# Tuning a minibinder against a Rathayibacter DUF86 protein

The starting design is a 66-residue helical minibinder that lays its second and third helices against a DUF86 domain-containing protein from Rathayibacter.

Target sequence: MTDRAARWLALIVEDCEKARDLVHRGHAAFEEDPALPLAFEALANRIGDLAKRLVHLDPVQFSEPLWSIAAKNRDFIVHHYDIVDRDRLWLTVANDFPSVDELARQKLADSDSDA

Starting binder: MSEKVKKIVDEIIEIVEEARKEGEKGKVKGSGLALDLLLEAVKNILTEEEYKEVEKESVKRALEMQ

Structure prediction before any mutation:
């Protein structure tokens, strides 16, 4: 695994940890604090961009469907104009990012076996 | 809510719930990425009013799965 891939995976893990901490504040806090939907959008966009970079760099090593799904979500524009758009963002971050975190950590662990 | 809309929502939620169960070890309840892909797929075959009804009810049901 290249140094760039390892760095991008570490950034994904860091962003997923931030998202998890915010999710633990609960959906009610997400509805009441306007900063939270903005933070979720930023995290989703960053994670999706990093996933796209990984797939472009090595599509064989990063062939799991979850990478491509997260990368497609990078182009998803979440509007903050109504409650439904925000709830869709919440469902993505709360339900799917734990799986992205787990996969990124597994890829890093597999690479560390060489050290 | 029309019968067309109800049927589409039921099919979306069935797929989202099945995707949630496919994880051998994980529980991805109400998979947000699967829901987003399905909503985008039906957007092209629905009127704007029908799509908004499908979107609202599908998101509501997905939140209730949690």
């Amino acid at each position: 695994m290249t140094d760039r891939a390892a760095r991008w995976l570490a950034l994904i893990v860091e962003d997923c940890e931030k998202a998890r901490d915010l999710v633990h504040r609960g959906h009610a806090a997400f509805e009441e604090d306007p900063a939270l939907p903005l933070a979720f959008e930023a995290l989703a966009n960053r994670i999706g961009d990093l996933a796209k970079r990984l797939v472009h760099l090595d599509p064989v090593q990063f062939s799991e469907p979850l990478w491509s799904i997260a990368a497609k979500n990078r182009d998803f524009i979440v509007h903050h104009y109504d409650i439904v758009d925000r709830d869709r963002l919440w469902l993505t971050v709360a339900n799917d990012f734990p799986s992205v975190d787990e996969l990124a950590r597994q890829k890093l662990a597999d690479s560390d076996s060489d050290a | 809510m029309s019968e067309k809309v109800k049927k589409i929502v039921d099919e979306i939620i069935e797929i989202v719930e099945e995707a949630r169960k496919e994880g051998e070890k994980g529980k991805v309840k109400g998979s947000g990425l699967a829901l987003d892909l399905l909503l985008e797929a039906v957007k092209n075959i629905l009127t704007e009013e029908e799509y908004k009804e499908v979107e609202k009810e599908s998101v509501k049901r997905a939140l209730e799965m949690q």

On binder helix 2, the backbones of G32 and L33 hydrogen-bond to target D96, L33 rests against target I69, and D36 pairs with target R88. On helix 3, E55 also pairs with R88, while V59, A62 and L63 cover the target stretch from V84 to L91. All structures and changes in binding here come from computation, not measurement.

## 1. Positions 31, 33 and 63

Under S to L at position 31, L to P at position 33 and L to Y at position 63, predicted affinity drops sharply. No reliable pose emerges. Proline lacks an amide hydrogen, so it could break the backbone bond from binder 33 to target D96, though the other substitutions may share the blame.

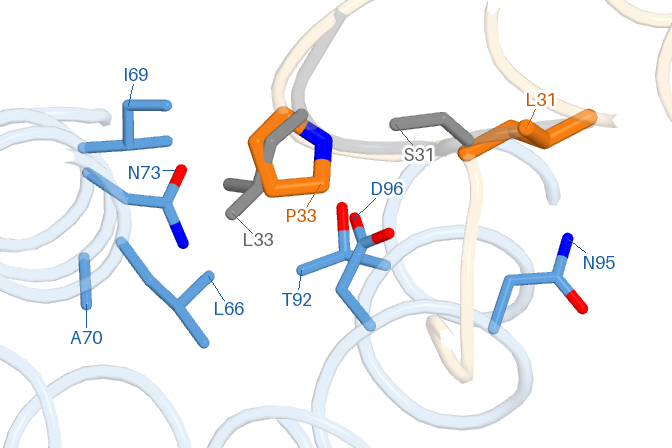
L to P at 33 and S to L at 31, overlaid on the earlier pose near target I69, N95 and D96, with old side chains gray, new ones orange and target residues blue. The close-ups each come from a single predicted structure, whose polar contacts are dashed; the text goes by what most predictions agree on, which may be fewer bonds.

## 2. Positions 28, 33, 39 and 55

With V to T at position 28, L to A at position 33, L to M at position 39 and E to G at position 55 applied, binding is expected to be greatly reduced. The binder cannot be placed with confidence. Plausibly, alanine falls short of target I69, while glycine forfeits the salt bridge to target R88 and loosens helix 3.

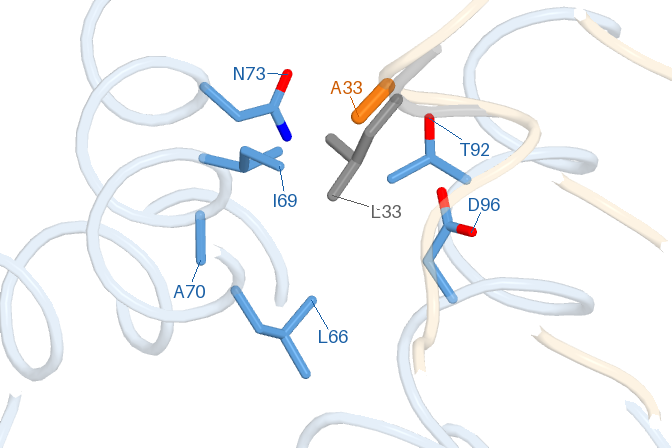
L to A at 33, overlaid on the earlier pose near target I69 and D96.

## 3. Positions 29, 30, 36 and 59

Changing K to N at position 29, G to D at position 30, D to Q at position 36 and V to W at position 59 badly hurts predicted binding. Without a dependable pose, the causes are guesses: binder Q36 has no charge to offer target R88, and W59 may be too bulky for valine's spot.

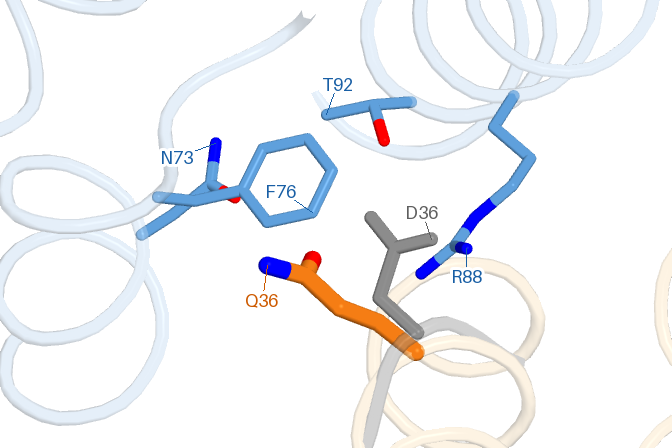
D to Q at 36, overlaid on the earlier pose near target R88 and T92.

## 4. Position 40

In the variant with E to D at position 40, computed recognition of the target is better. The glutamate has no lasting partner, whereas the aspartate forms salt bridges with target K72 and R88. Binder V28 also settles against target L66. The shorter side chain may position its charge better in this setting. This candidate becomes the baseline.

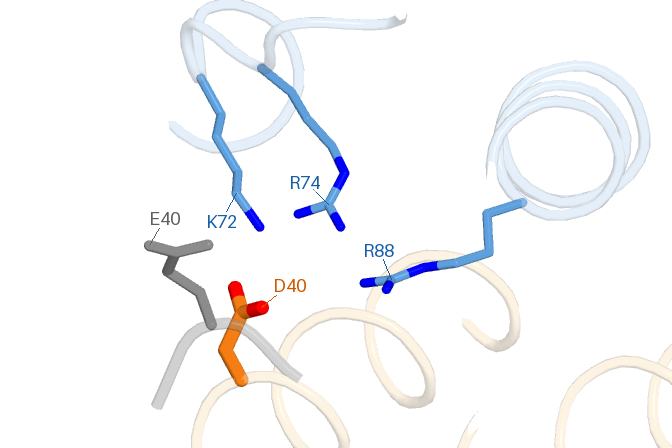
E to D at 40, with target K72, R74 and R88.

## 5. Position 28

The variant with V to P at position 28 is predicted to bind better. This loop residue moves from target L66 to I69, and binder K25 now reaches target E102, L103 and Q106, although binder D36 loses its hydrogen bond to target T92. Proline may hold the loop in a useful shape. The substitution is kept.

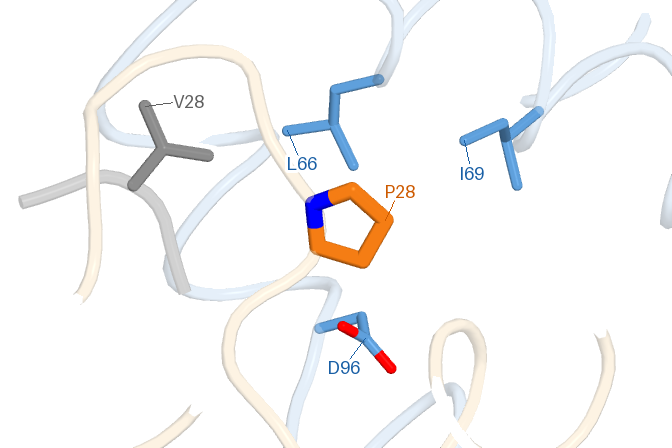
V to P at 28 near target L66 and I69, with the old binder overlaid on the new pose.

## 6. Positions 29, 37 and 39

Given K to R at position 29, L to V at position 37 and L to T at position 39, the binder is expected to bind far worse. Its placement becomes uncertain. In the baseline, L37 touches target I69 and L39 touches target R88. Shorter, beta-branched replacements could weaken both those contacts and helix 2, but the arginine may contribute too.

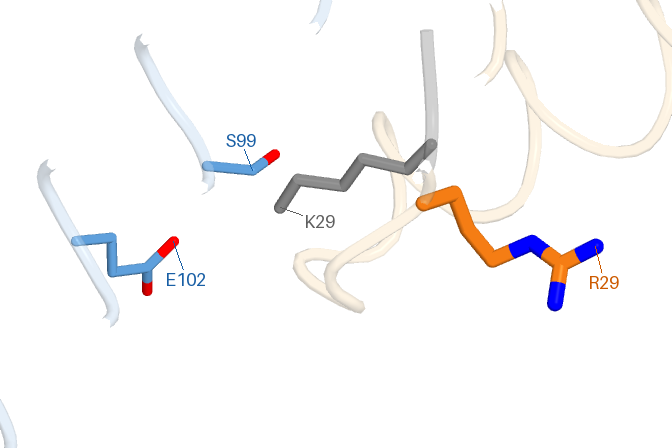
K to R at 29, with target S99 and E102.

## 7. Positions 27, 33 and 36

Under K to E at position 27, L to F at position 33 and D to L at position 36, predicted affinity rises sharply. Binder F33 keeps leucine's contacts, including the backbone bond to target D96, and extends to target L66, A70 and V100. Binder L36 trades polar links to target N73 and R88 for packing against K72, N73 and F76, while binder E27 only grazes the target.

Better filling of a largely nonpolar patch is the likely explanation, although no substitution is tested alone. All three enter the baseline.

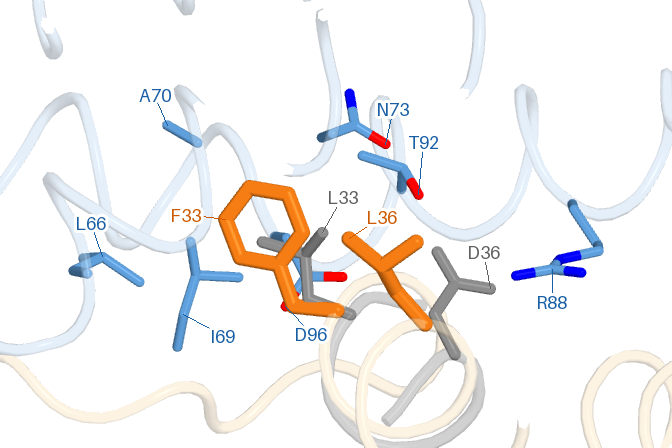
L to F at 33 and D to L at 36, with target L66, I69, A70, N73 and R88.

## 8. Position 29

With K to R at position 29 applied alone, modelled binding is reduced. Where lysine only skims the surface, arginine makes a hydrogen bond to target S99 and a salt bridge to E102. However, binder E55 and A62 lose their packing against target R88 and L91, respectively, so the local gain may come at the expense of helix 3.

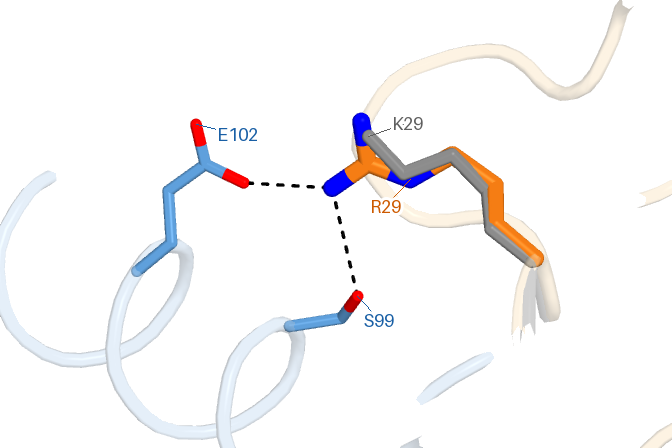
K to R at 29, beside target S99 and E102.

## 9. Position 40

The change from D to E at position 40 is predicted to be about neutral for binding. The salt bridge to target K72 fades to a glancing contact, while binder L39 gains packing against target R88. Aspartate's earlier advantage therefore seems to depend on its surroundings. The baseline keeps D40.

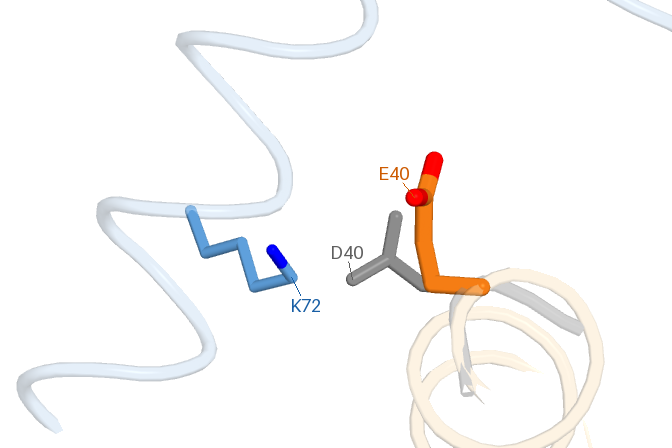
D to E at 40, beside target K72.

## 10. Positions 6, 11, 25 and 31

In the candidate with K to L at position 6, E to K at position 11, K to L at position 25 and S to P at position 31, predicted recognition is better. Binder L25 lies against target E102, L103 and Q106, where the baseline lysine reaches only Q106. Binder P31 swaps a hydrogen bond to target N95 for packing against L91 and N95, and proline often suits the start of a helix.

Positions 6 and 11 stay off the interface, so the new packing is the likelier cause. All four substitutions carry forward.

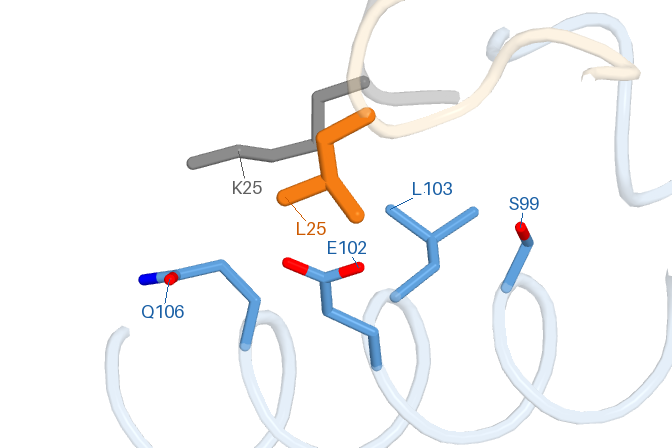
K to L at 25, with target E102, L103 and Q106.

## 11. Positions 29, 33 and 66

The variant with K to Q at position 29, F to N at position 33 and Q to T at position 66 is computed to bind far worse. No trustworthy pose results. A small, polar asparagine probably cannot replace the ring's broad packing, and binder Q66's contacts with target L91 and N95 may also be missed.

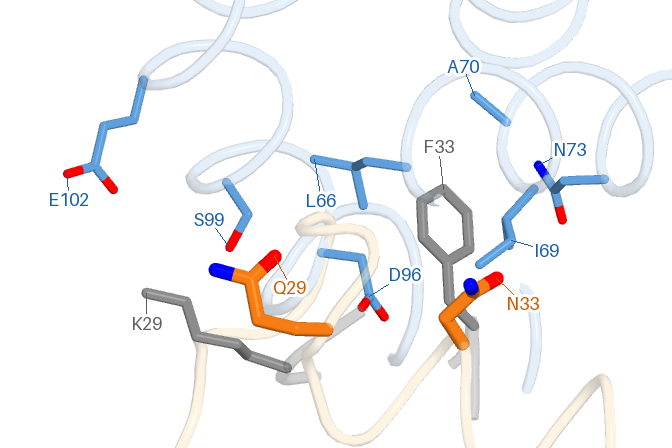
F to N at 33 and K to Q at 29, overlaid on the earlier pose near target I69, D96 and E102.

## 12. Position 29

If the current baseline is given K to R at position 29, it is expected to bind far worse. This time arginine finds no stable partner, and binder L25 loses target E102, L103 and Q106. Gains elsewhere, such as binder F33 meeting target F97, evidently do not compensate. As in candidate 8, arginine seems to disturb how other residues sit.

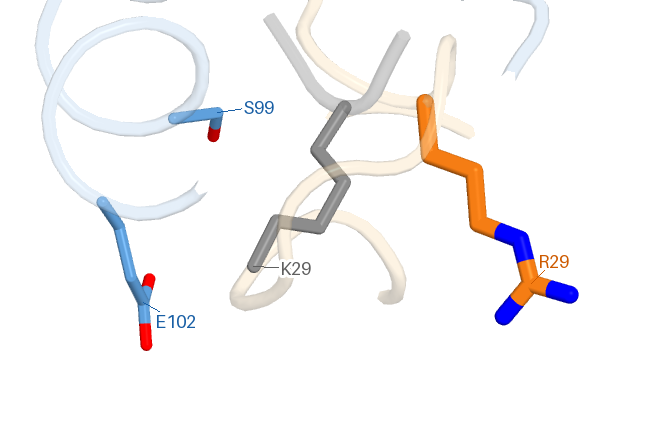
K to R at 29, shown with target S99 and E102.

## 13. Positions 19, 34 and 45

Under A to N at position 19, A to S at position 34 and I to L at position 45, predicted affinity holds roughly steady. None of these positions consistently touches the target before or after, which may explain the tolerance. The baseline is unchanged.

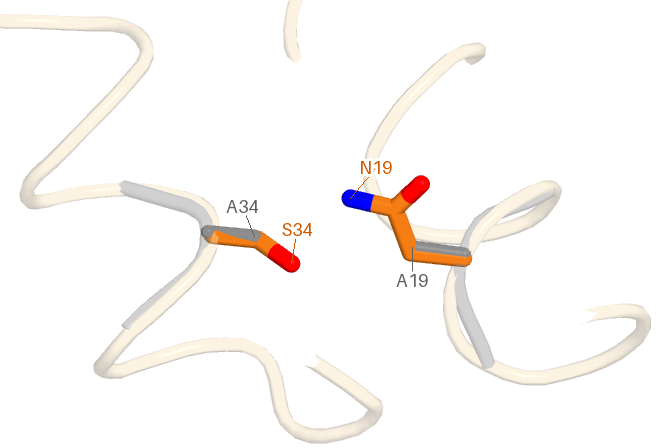
A to N at 19 and A to S at 34, with no target residue near enough to draw.

## 14. Positions 25, 43 and 66

With L to V at position 25, K to Q at position 43 and Q to Y at position 66 applied, modelled binding is greatly reduced. Binder V25 keeps leucine's partners, and position 43 stays off the interface. Binder Y66 still touches target N95 but loses the hydrogen bond and the contact with L91. Binder E55 and A62 lose packing too, suggesting that helix 3 sits less well, though the cause is not isolated.

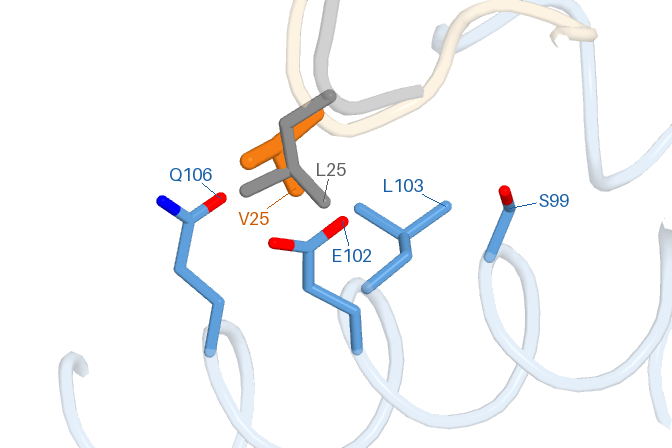
L to V at 25, with target E102, L103 and Q106.

## 15. Positions 30, 36 and 40

Changing G to N at position 30, L to Y at position 36 and D to N at position 40 severely hurts computed binding. There is no convincing pose to inspect. Binder N40 cannot form a salt bridge with target K72, Y36 may crowd target N73 and F76, and losing glycine may strain the loop beside target D96.

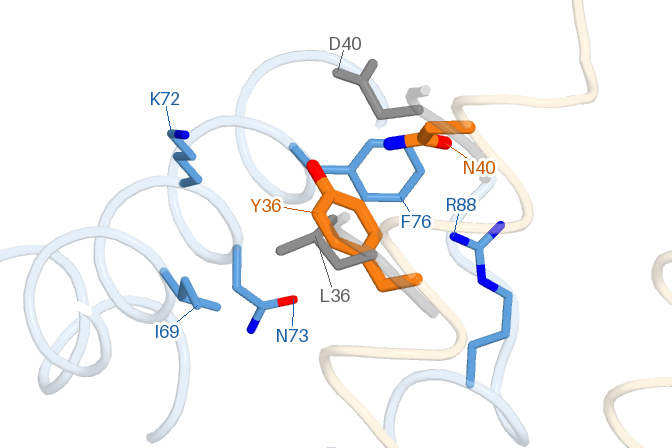
L to Y at 36 and D to N at 40, with target K72, N73 and F76.

## 16. Positions 30, 39, 62 and 63

In the variant with G to M at position 30, L to F at position 39, A to F at position 62 and L to I at position 63, predicted recognition is much poorer. Binder F62 and I63 keep their predecessors' partners, and F39 has no lasting contact. Binder M30 touches target L66, D96 and S99 but lacks glycine's backbone bond to D96, while binder L25 comes away from its patch. A displaced loop is one plausible reading.

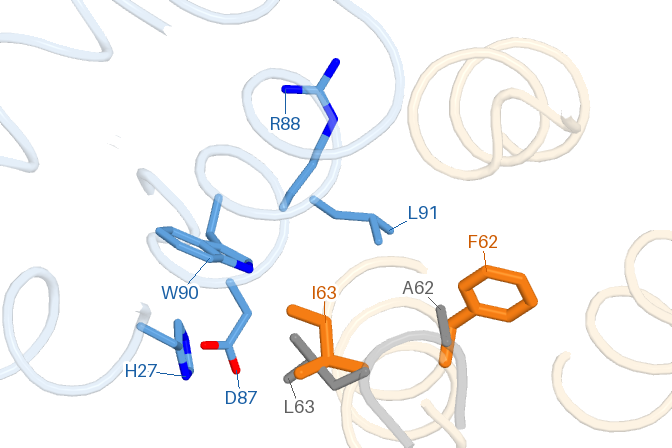
L to I at 63 and A to F at 62, with target D87 and L91.

## 17. Position 8

The variant with I to T at position 8 is predicted to bind about equally well. This helix 1 position makes no persistent target contact with either side chain, which fits the result. The baseline keeps isoleucine.

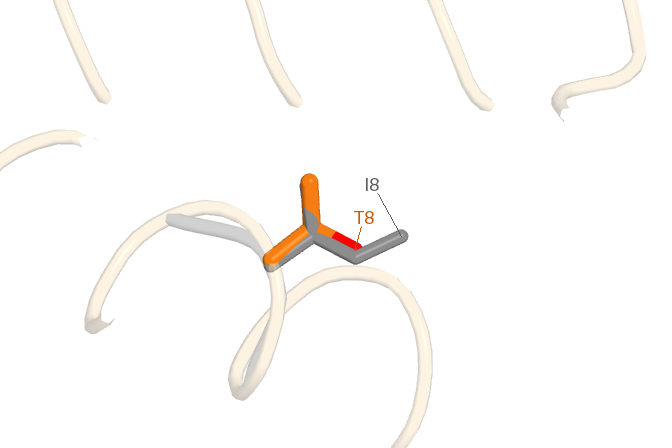
I to T at 8, with no target residue near enough to draw.

## What the predictions favor

The best design is candidate 10, which includes the substitutions from candidates 4, 5 and 7 and is predicted to bind far better than the start, with a confidently modelled interface.

Final binder: MSEKVLKIVDKIIEIVEEARKEGELGEPKGPGFALLLLLDAVKNILTEEEYKEVEKESVKRALEMQ

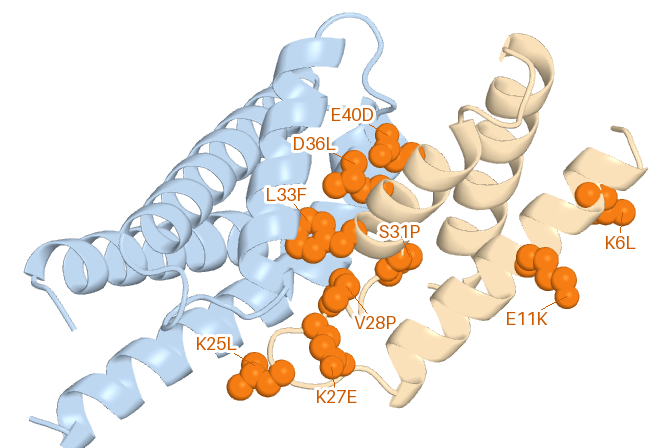
The final complex, with the target pale blue, the binder pale orange and side chains that differ from the start as orange spheres.

The predictions favor a nonpolar center on binder helix 2: an aromatic F33 among target L66, I69, A70 and V100, with leucines at 36 and 37 along the target stretch from I69 to F76. Beside it, target D96 takes backbone hydrogen bonds from binder G30, G32 and F33. Binder D40 pairs with target K72, although glutamate does about as well in a later background.

In and just after the preceding binder loop, the favored pattern is leucine at 25, against target L103, and prolines at 28 and 31. On helix 3, binder E55 pairs with target R88, and aliphatic V59, A62 and L63 cover target D87, R88 and L91. The binder's terminal Q66 adds a hydrogen bond to target N95.

The clearest thing to avoid is arginine at binder position 29, which is predicted to weaken binding even when it makes a salt bridge. On the less direct evidence of combined substitutions, the predictions also disfavor proline, small or polar residues at 33, replacing G30 or Q66, and large aromatics on the contact face of helix 3.